Mutating a nanobody against a Listeria DUF6941 family protein

The surface that the nanobody covered on this Listeria DUF6941 family protein consisted of an exposed strand and the loops on either side of it, one rich in hydrophobic residues and the other mostly polar. Every structure and binding outcome here came from prediction, and none was measured.

Target sequence: MTRIASFVCCLALNQDDNQIKIVNPINTVKLKRLPNNFSFIINFTLVDFDANTENLLKVTIKDPSDKIVFDSGELPYPKGYINDNKTTNSINIALNLSNLMIESFGEYNIFIKSHEKQIDSFPLYFEEDGSYEQ

Starting nanobody: EVQLVESGGGLVQAGGSLRLSCAASGFTGRYLGTTWYRQAPGKEREWVAAIYSDGSTGYADSVKGRFTISRDNSKNTVYLQMNSLKPEDTAVYYCNVRVELYPWLTLGYWGQGTQVTVSS

Modelled complex:
């Protein structure tokens, strides 16, 4: 059944290197003020999907009040074709989100759906940078 | 439909050569590059070599000078020429083809793998 592997939010993938590397993985982002813009990458691998069916991916992000702040729409990803014995189907997916508007602090949730079914969700936290709060 | 087929693996004596192929068809989007990985039994997948859309290449230290990656754009096929093979090169070799479907979306397709076995 379709699953998510290797989910990470990060600031960059090193695409000019001899390797693809996750640069600056993030789970909590500190911001000095709101509203603000934040750019990052959502990287994951879909595994064990049916190579012979149409596959539609949808990624949404909701803010702490459950308001949608990003919606990819339905994204086709290619059907796999396998000539030989059953093997694991997998595809790497990297979404480059530029200037996502951040209007509240708290837990944001990244939801991933394939074929109208929610596969999983992952938190990303935005917090006030308290370095000035003396 | 997108298809990636690796071929060219097999059994070879140490010091020998093999040429792997990664043939791609049915792609949509802008080609970014192709990367070869390998995985020996009980080990994690290891990066081997890459070729990018601008023609630049890169190699892991363990294969520099012995392996050469190249691309035939007319056939959408990437080759890995492996010379001076060692028993340590024994692994399943996988290709991963990356494309940009939209400026904000990159997809990486995996092949099924081809076995390379180097005997002493």
């Amino acid at each position: 059944m379709t699953r998510i592997a290797s989910f990470v939010c990060c600031l960059a993938l090193n695409q000019d290197d001899n390797q693809i590397k996750i640069v600056n993985p993030i789970n909590t982002v500190k911001l000095k003020r709101l509203p603000n813009n934040f750019s990052f990458i959502i990287n994951f691998t879909l595994v064990d999907f049916d190579a012979n069916t149409e596959n539609l991916l949808k990624v949404t992000i909701k803010d702490p009040s459950d308001k949608i702040v990003f919606d990819s729409g339905e994204l086709p990803y290619p059907k796999g074709y396998i000539n030989d014995n059953k093997t694991t189907n997998s595809i790497n997916i990297a979404l480059n989100l530029s200037n996502l508007m951040i209007e509240s602090f708290g837990e944001y949730n990244i939801f991933i759906k394939s074929h109208e079914k929610q596969i999983d969700s992952f938190p990303l936290y935005f917090e006030e940078d308290g370095s000035y709060e003396q | 439909e997108v298809q990636l087929v690796e071929s060219g693996g097999g059994l070879v004596q140490a010091g020998g050569s093999l040429r792997l192929s990664c043939a791609a068809s049915g792609f949509t989007g802008r080609y970014l590059g192709t990367t070869w990985y390998r995985q020996a039994p009980g080990k994690e997948r290891e990066w081997v070599a890459a070729i990018y859309s601008d023609g630049s290449t890169g190699y892991a230290d363990s294969v520099k000078g012995r392996f050469t990656i190249s691309r035939d754009n007319s056939k959408n096929t990437v080759y890995l020429q492996m010379n001076s093979l060692k028993p340590e090169d024994t692994a399943v070799y996988y290709c991963n083809v990356r494309v940009e479907l939209y400026p904000w979306l990159t997809l990486g397709y995996w092949g099924q793998g081809t076995q390379v076995t180097v005997s002493s």

In the starting model, the binder's CDR3 loop ran alongside that strand, with W104, T106 and G108 making backbone hydrogen bonds to target N96, A94 and N92, respectively. This design was the initial reference, meaning the best design so far, on which each round was built and against which it was compared.

Round 1 introduced L105->Q, which sharply lowered the binder's predicted affinity. In CDR3, the leucine had rested against target L75 and L95, whereas the glutamine variant could not be placed reliably. A polar amide was probably a poor partner for those hydrocarbon side chains.

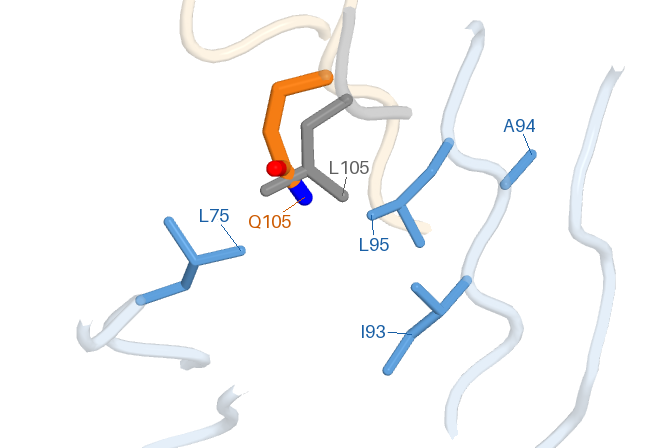
L105->Q laid onto the earlier pose, with the old side chain in gray, the new one in orange and target L75, I93, A94 and L95 in blue. In every panel, a dashed line is a polar contact in that particular model; the text follows the consensus of the predictions, so the two can differ.

In round 2, modelled affinity following L105->I turned out much lower. No dependable binding arrangement emerged, although isoleucine is also hydrophobic. It branches closer to the backbone than leucine, which suggested that reaching target L75 and L95 depended on shape as well.

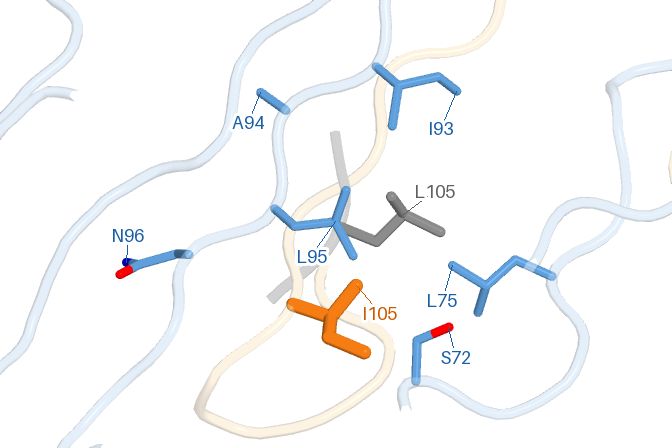
L105->I beside target S72, L75, I93 and L95.

Round 3, G108->R, appeared to impair predicted binding. This CDR3 glycine had paired its backbone with target N92, and with arginine the complex became uncertain. A long, charged side chain may have been hard to accommodate where the two backbones met.

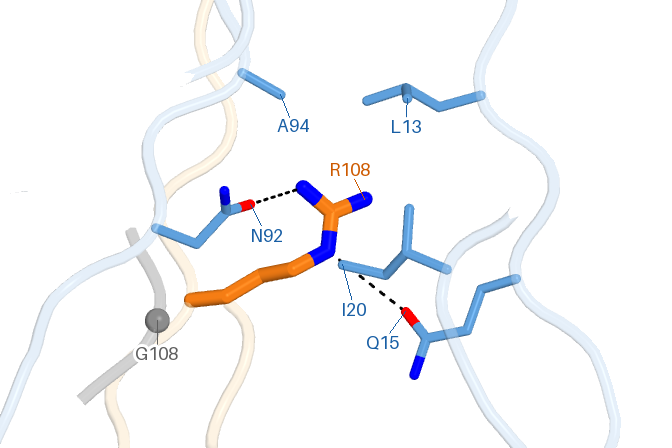
G108->R with target L13, Q15, I20, N92 and A94.

Following G58->F in round 4, computed binding was reduced. The glycine, in CDR2, had only grazed target N18, and the variant had no trustworthy placement. A hydrophobic ring possibly had little to gain beside this polar target loop.

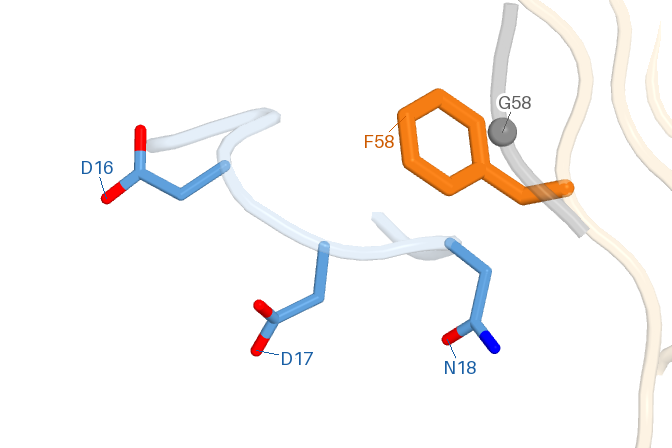
G58->F near target D16, D17 and N18.

The round 5 variant, G58->N, was expected to bind more weakly than the reference. Asparagine could in principle hydrogen-bond to the loop around target N18, but no reliable complex was obtained, and the glycine's marginal contact did not explain the loss.

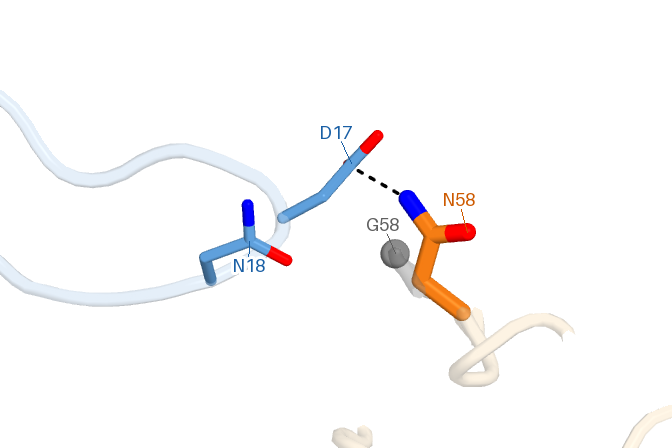
G58->N near target D17 and N18.

In terms of predicted binding, Y109->R in round 6 was a long step backward. The CDR3 tyrosine had lain against target P78 and I91, and the arginine variant found no convincing position. Aromatic rings stack well on proline, and a flexible, charged chain probably could not cover the same nonpolar patch.

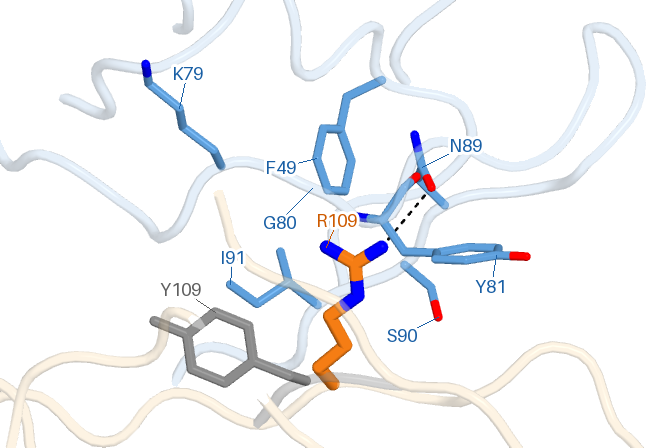
Y109->R among target F49, K79, Y81 and I91.

Round 7 combined L105->F + Y109->R, which greatly lowered predicted affinity. The model no longer supported a definite interface, including the old contacts with target L75, L95, P78 and I91. Since Y109->R had been very damaging alone, the effect of phenylalanine at binder position 105 remained unknown.

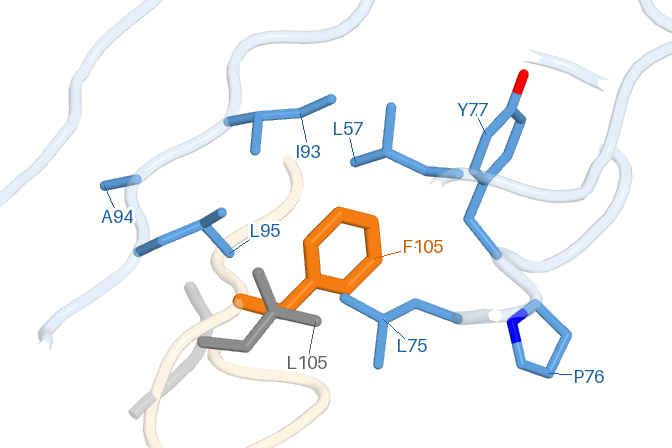
L105->F with target L57, L75, P76, Y77, I93 and L95.

In round 8, computed affinity after L107->R came out far lower. This CDR3 leucine had sat on I91 and I93 of the target strand, and its replacement left the binder without a reliable placement. Burying a charge against those isoleucines was the likely cost.

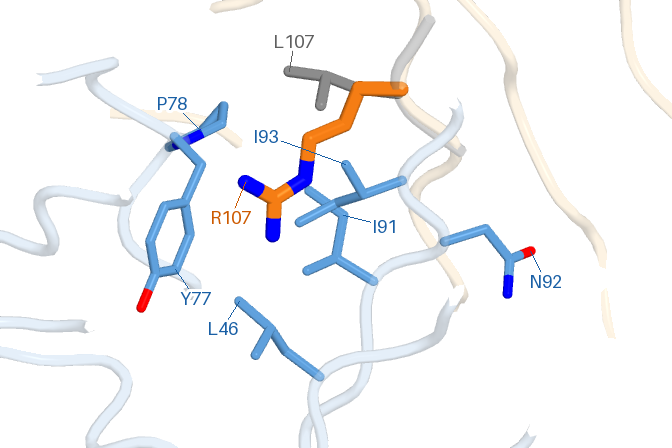
L107->R laid onto the earlier pose, with target Y77, P78, I91 and I93.

Round 9, Y52->R, appeared to improve predicted binding. The CDR2 tyrosine had merely brushed target Q15, D17, N18 and Q19. Arginine lay against target Q15 and hydrogen-bonded to its backbone and to N18, so its reach and hydrogen-bond donors seemed better suited to this polar loop. In the binder framework, W110 gained a backbone hydrogen bond to target Y81, and Q112 moved from target I82 to T88. The mutation was carried forward in the new reference.

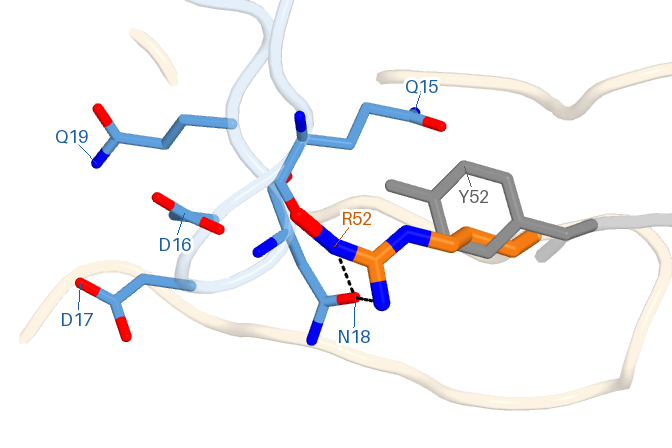
Y52->R beside target Q15, D16, D17, N18 and Q19.

Following L105->V in round 10, modelled binding was severely reduced. The leucine still touched target L95 in the reference, but the valine variant gave no credible complex. Valine branches early, like isoleucine, and is shorter, so it plausibly fell short of the hydrophobic patch.

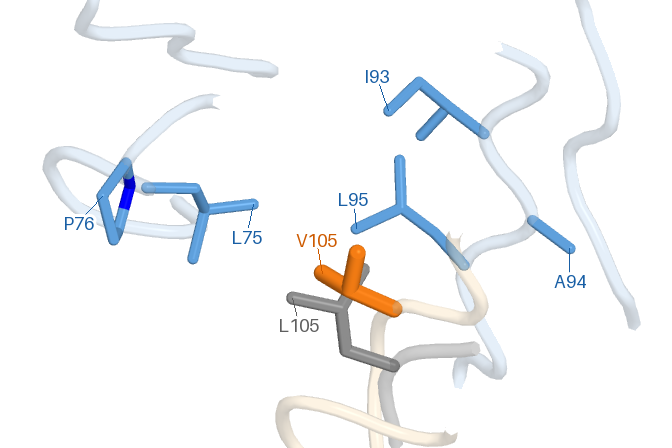
L105->V with target L75, P76, I93 and L95.

Round 11 returned to G58->N, now alongside binder R52, and the variant was expected to bind about as tightly as the reference. Where glycine had hardly reached the target, asparagine touched D17 and N18 and hydrogen-bonded to the D17 backbone. Binder V2 gained a backbone bond with target K79, while binder Q112 lost target T88. The added contacts brought no net benefit, and the mutation was not kept. The contrast with round 5 suggested that its effect depended on the surrounding sequence.

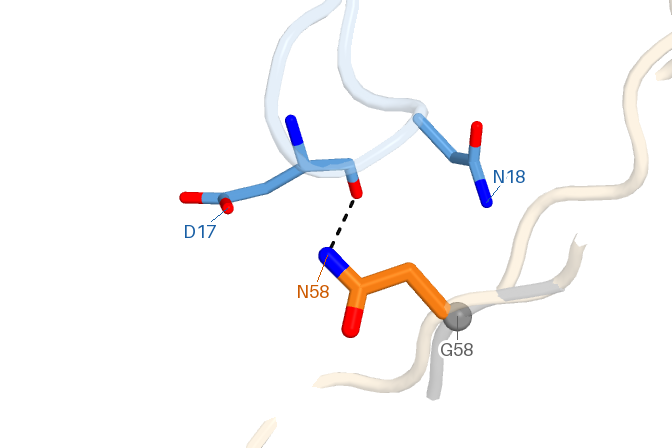
G58->N alongside target D17 and N18.

For predicted binding, L105->Y + T106->Y in round 12 was an improvement over the reference. Binder Y105 kept the leucine's contact with target L95, extended over L75, P76 and I93, and hydrogen-bonded to the P76 backbone. Binder Y106 retained the threonine's backbone bond with target A94 and now also leaned on that residue. Elsewhere, binder Y102 reached target L75, and binder Q112 lost target T88. The rings probably covered more nonpolar surface while preserving the strand pairing, but neither was tested alone, so the gain belonged to the pair. Both were carried forward.

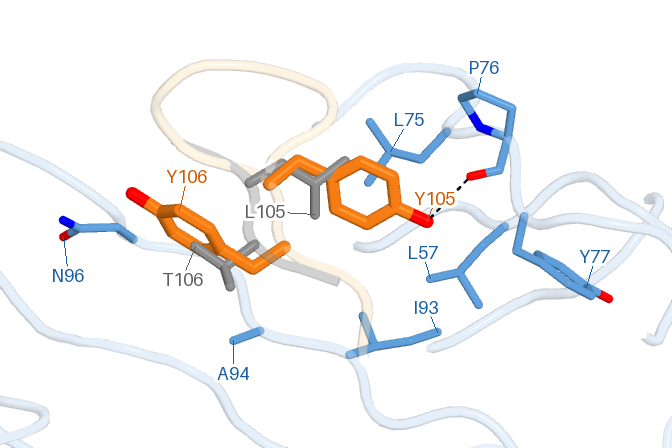
L105->Y + T106->Y with target L75, P76, Y77, I93, A94 and N96.

Round 13 made the mutation Y31->F, which raised predicted affinity. Neither residue at this CDR1 position held a steady contact with the target, but the binder shifted its position. Its framework residues R45 and Y94 met target T87 and T88, respectively, and binder R98 replaced binder N96 as a hydrogen-bond partner of target N92. Binder W47 lost its packing against target Q19, as did binder L107 against target I91. Removing the hydroxyl presumably acted indirectly, in a way the contacts did not reveal. F31 joined the reference.

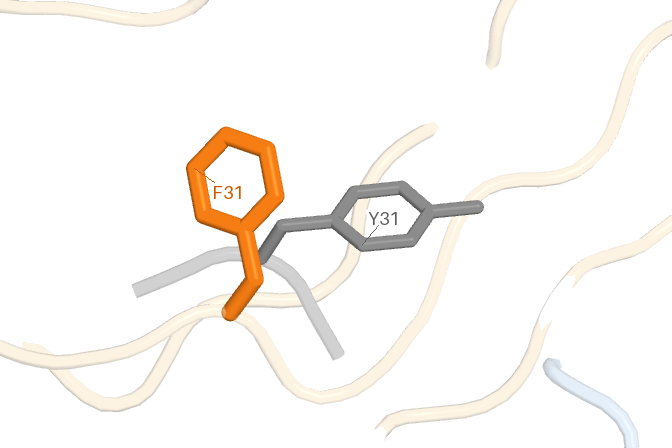
Y31->F, with no target residue close enough to be drawn.

In round 14, modelled affinity following L101->I + L107->I turned out lower. CDR3 position 101 only skimmed target P76 with either side chain. At binder position 107, leucine had contacted target Y77 and I93, whereas isoleucine contacted P78. Binder R45, Y94 and Y106 also lost their packing against target T87, T88 and A94, respectively. The altered fit along the strand may have contributed, though the two mutations were not separated. Neither was kept.

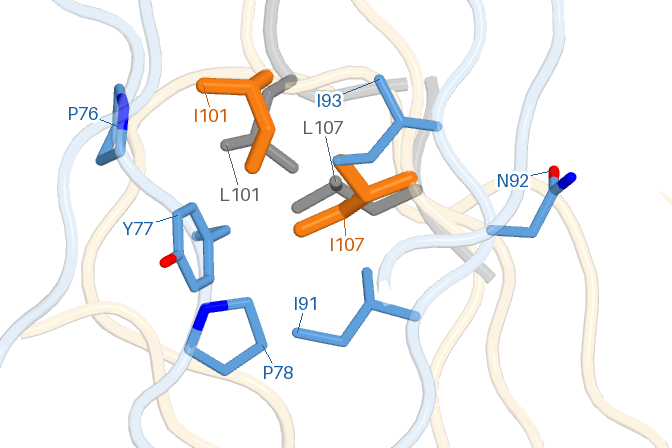
L101->I + L107->I with target P76, Y77, P78, I91 and I93.

Round 15, L107->Y, appeared to impair predicted binding severely. The leucine's fit against target Y77 and I93 gave way to an uncertain complex. Together with the arginine and isoleucine variants, this suggested a site suited to leucine's shape and nonpolar character, with little room for a ring.

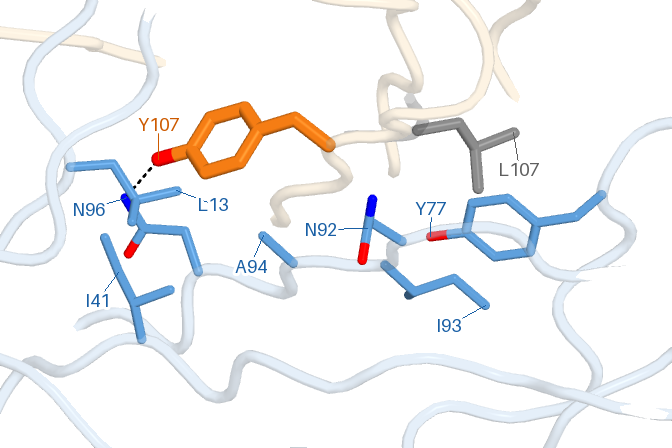
L107->Y among target L13, I41, Y77, N92 and I93.

Following Y105->A in round 16, computed binding was greatly reduced. The tyrosine had spanned target L75, P76, I93 and L95, and the alanine variant could not be positioned with confidence. A methyl group presumably could not fill that space, and it offered no hydrogen bond to the target P76 backbone.

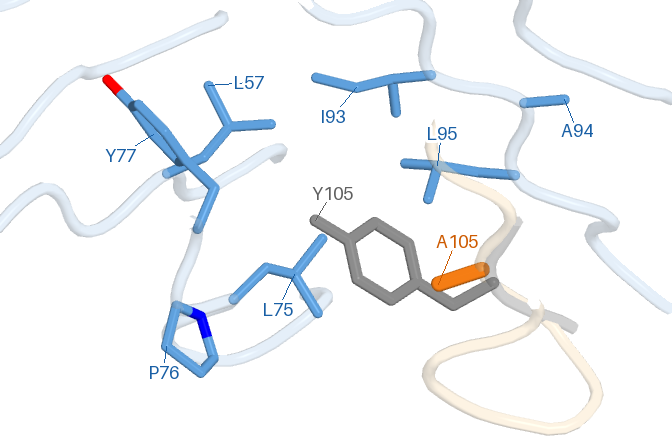
Y105->A with target L57, L75, P76, I93 and L95.

The round 17 variant, R98->G, was expected to bind far more weakly than the reference. This CDR3 arginine had hydrogen-bonded to target Q15 and N92 and rested against Q15 and I20, while glycine scarcely reached Q15. Binder R45 and Y94 also lost their packing against target T87 and T88, and binder W110 lost its bond to the target T87 backbone. The arginine probably bridged the polar loop and the strand, steadying the binder's whole orientation.

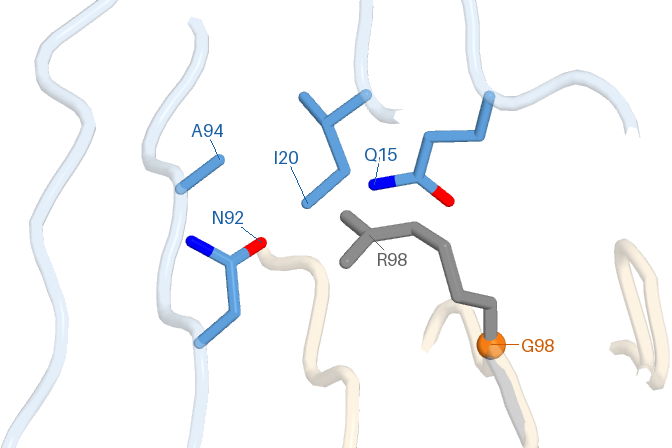
R98->G with target Q15, I20, N92 and A94.

The best design was the reference established in round 13, carrying Y31->F + Y52->R + L105->Y + T106->Y. It was predicted to bind far better than the starting nanobody, and its interface was modelled with confidence.

Final nanobody: EVQLVESGGGLVQAGGSLRLSCAASGFTGRFLGTTWYRQAPGKEREWVAAIRSDGSTGYADSVKGRFTISRDNSKNTVYLQMNSLKPEDTAVYYCNVRVELYPWYYLGYWGQGTQVTVSS

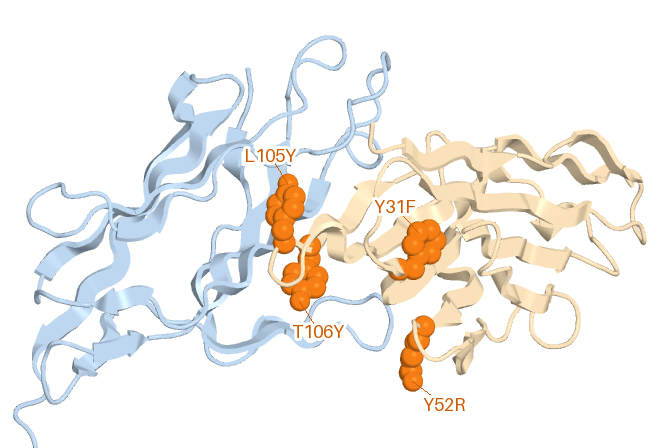
The whole final complex, with the target in pale blue, the binder in pale orange and the side chains that differ from the start as orange spheres.

Overall, the predictions favored a CDR3 whose backbone paired with target N96, A94 and N92 through binder positions 104, 106 and 108, while its side chains covered the neighboring hydrophobic surface. The preferred set was tyrosine at 105 over target L75, P76, I93 and L95, accompanied by tyrosine at 106, leucine at 107 against target Y77 and I93, glycine at 108, and tyrosine at 109 against target P78 and I91. On the polar side they favored long hydrogen-bond donors: binder R98 between target Q15 and N92, and binder R52, which in the final model bonded to the target D16 backbone and touched D17. Away from the interface, phenylalanine was preferred to tyrosine at binder position 31.

The binder changes to avoid, by these predictions, were glutamine or small or early-branching side chains at 105, arginine at 107, 108 or 109, tyrosine at 107, and removal of the side chain at 98. At binder position 58, neither phenylalanine nor asparagine offered a predicted advantage over glycine.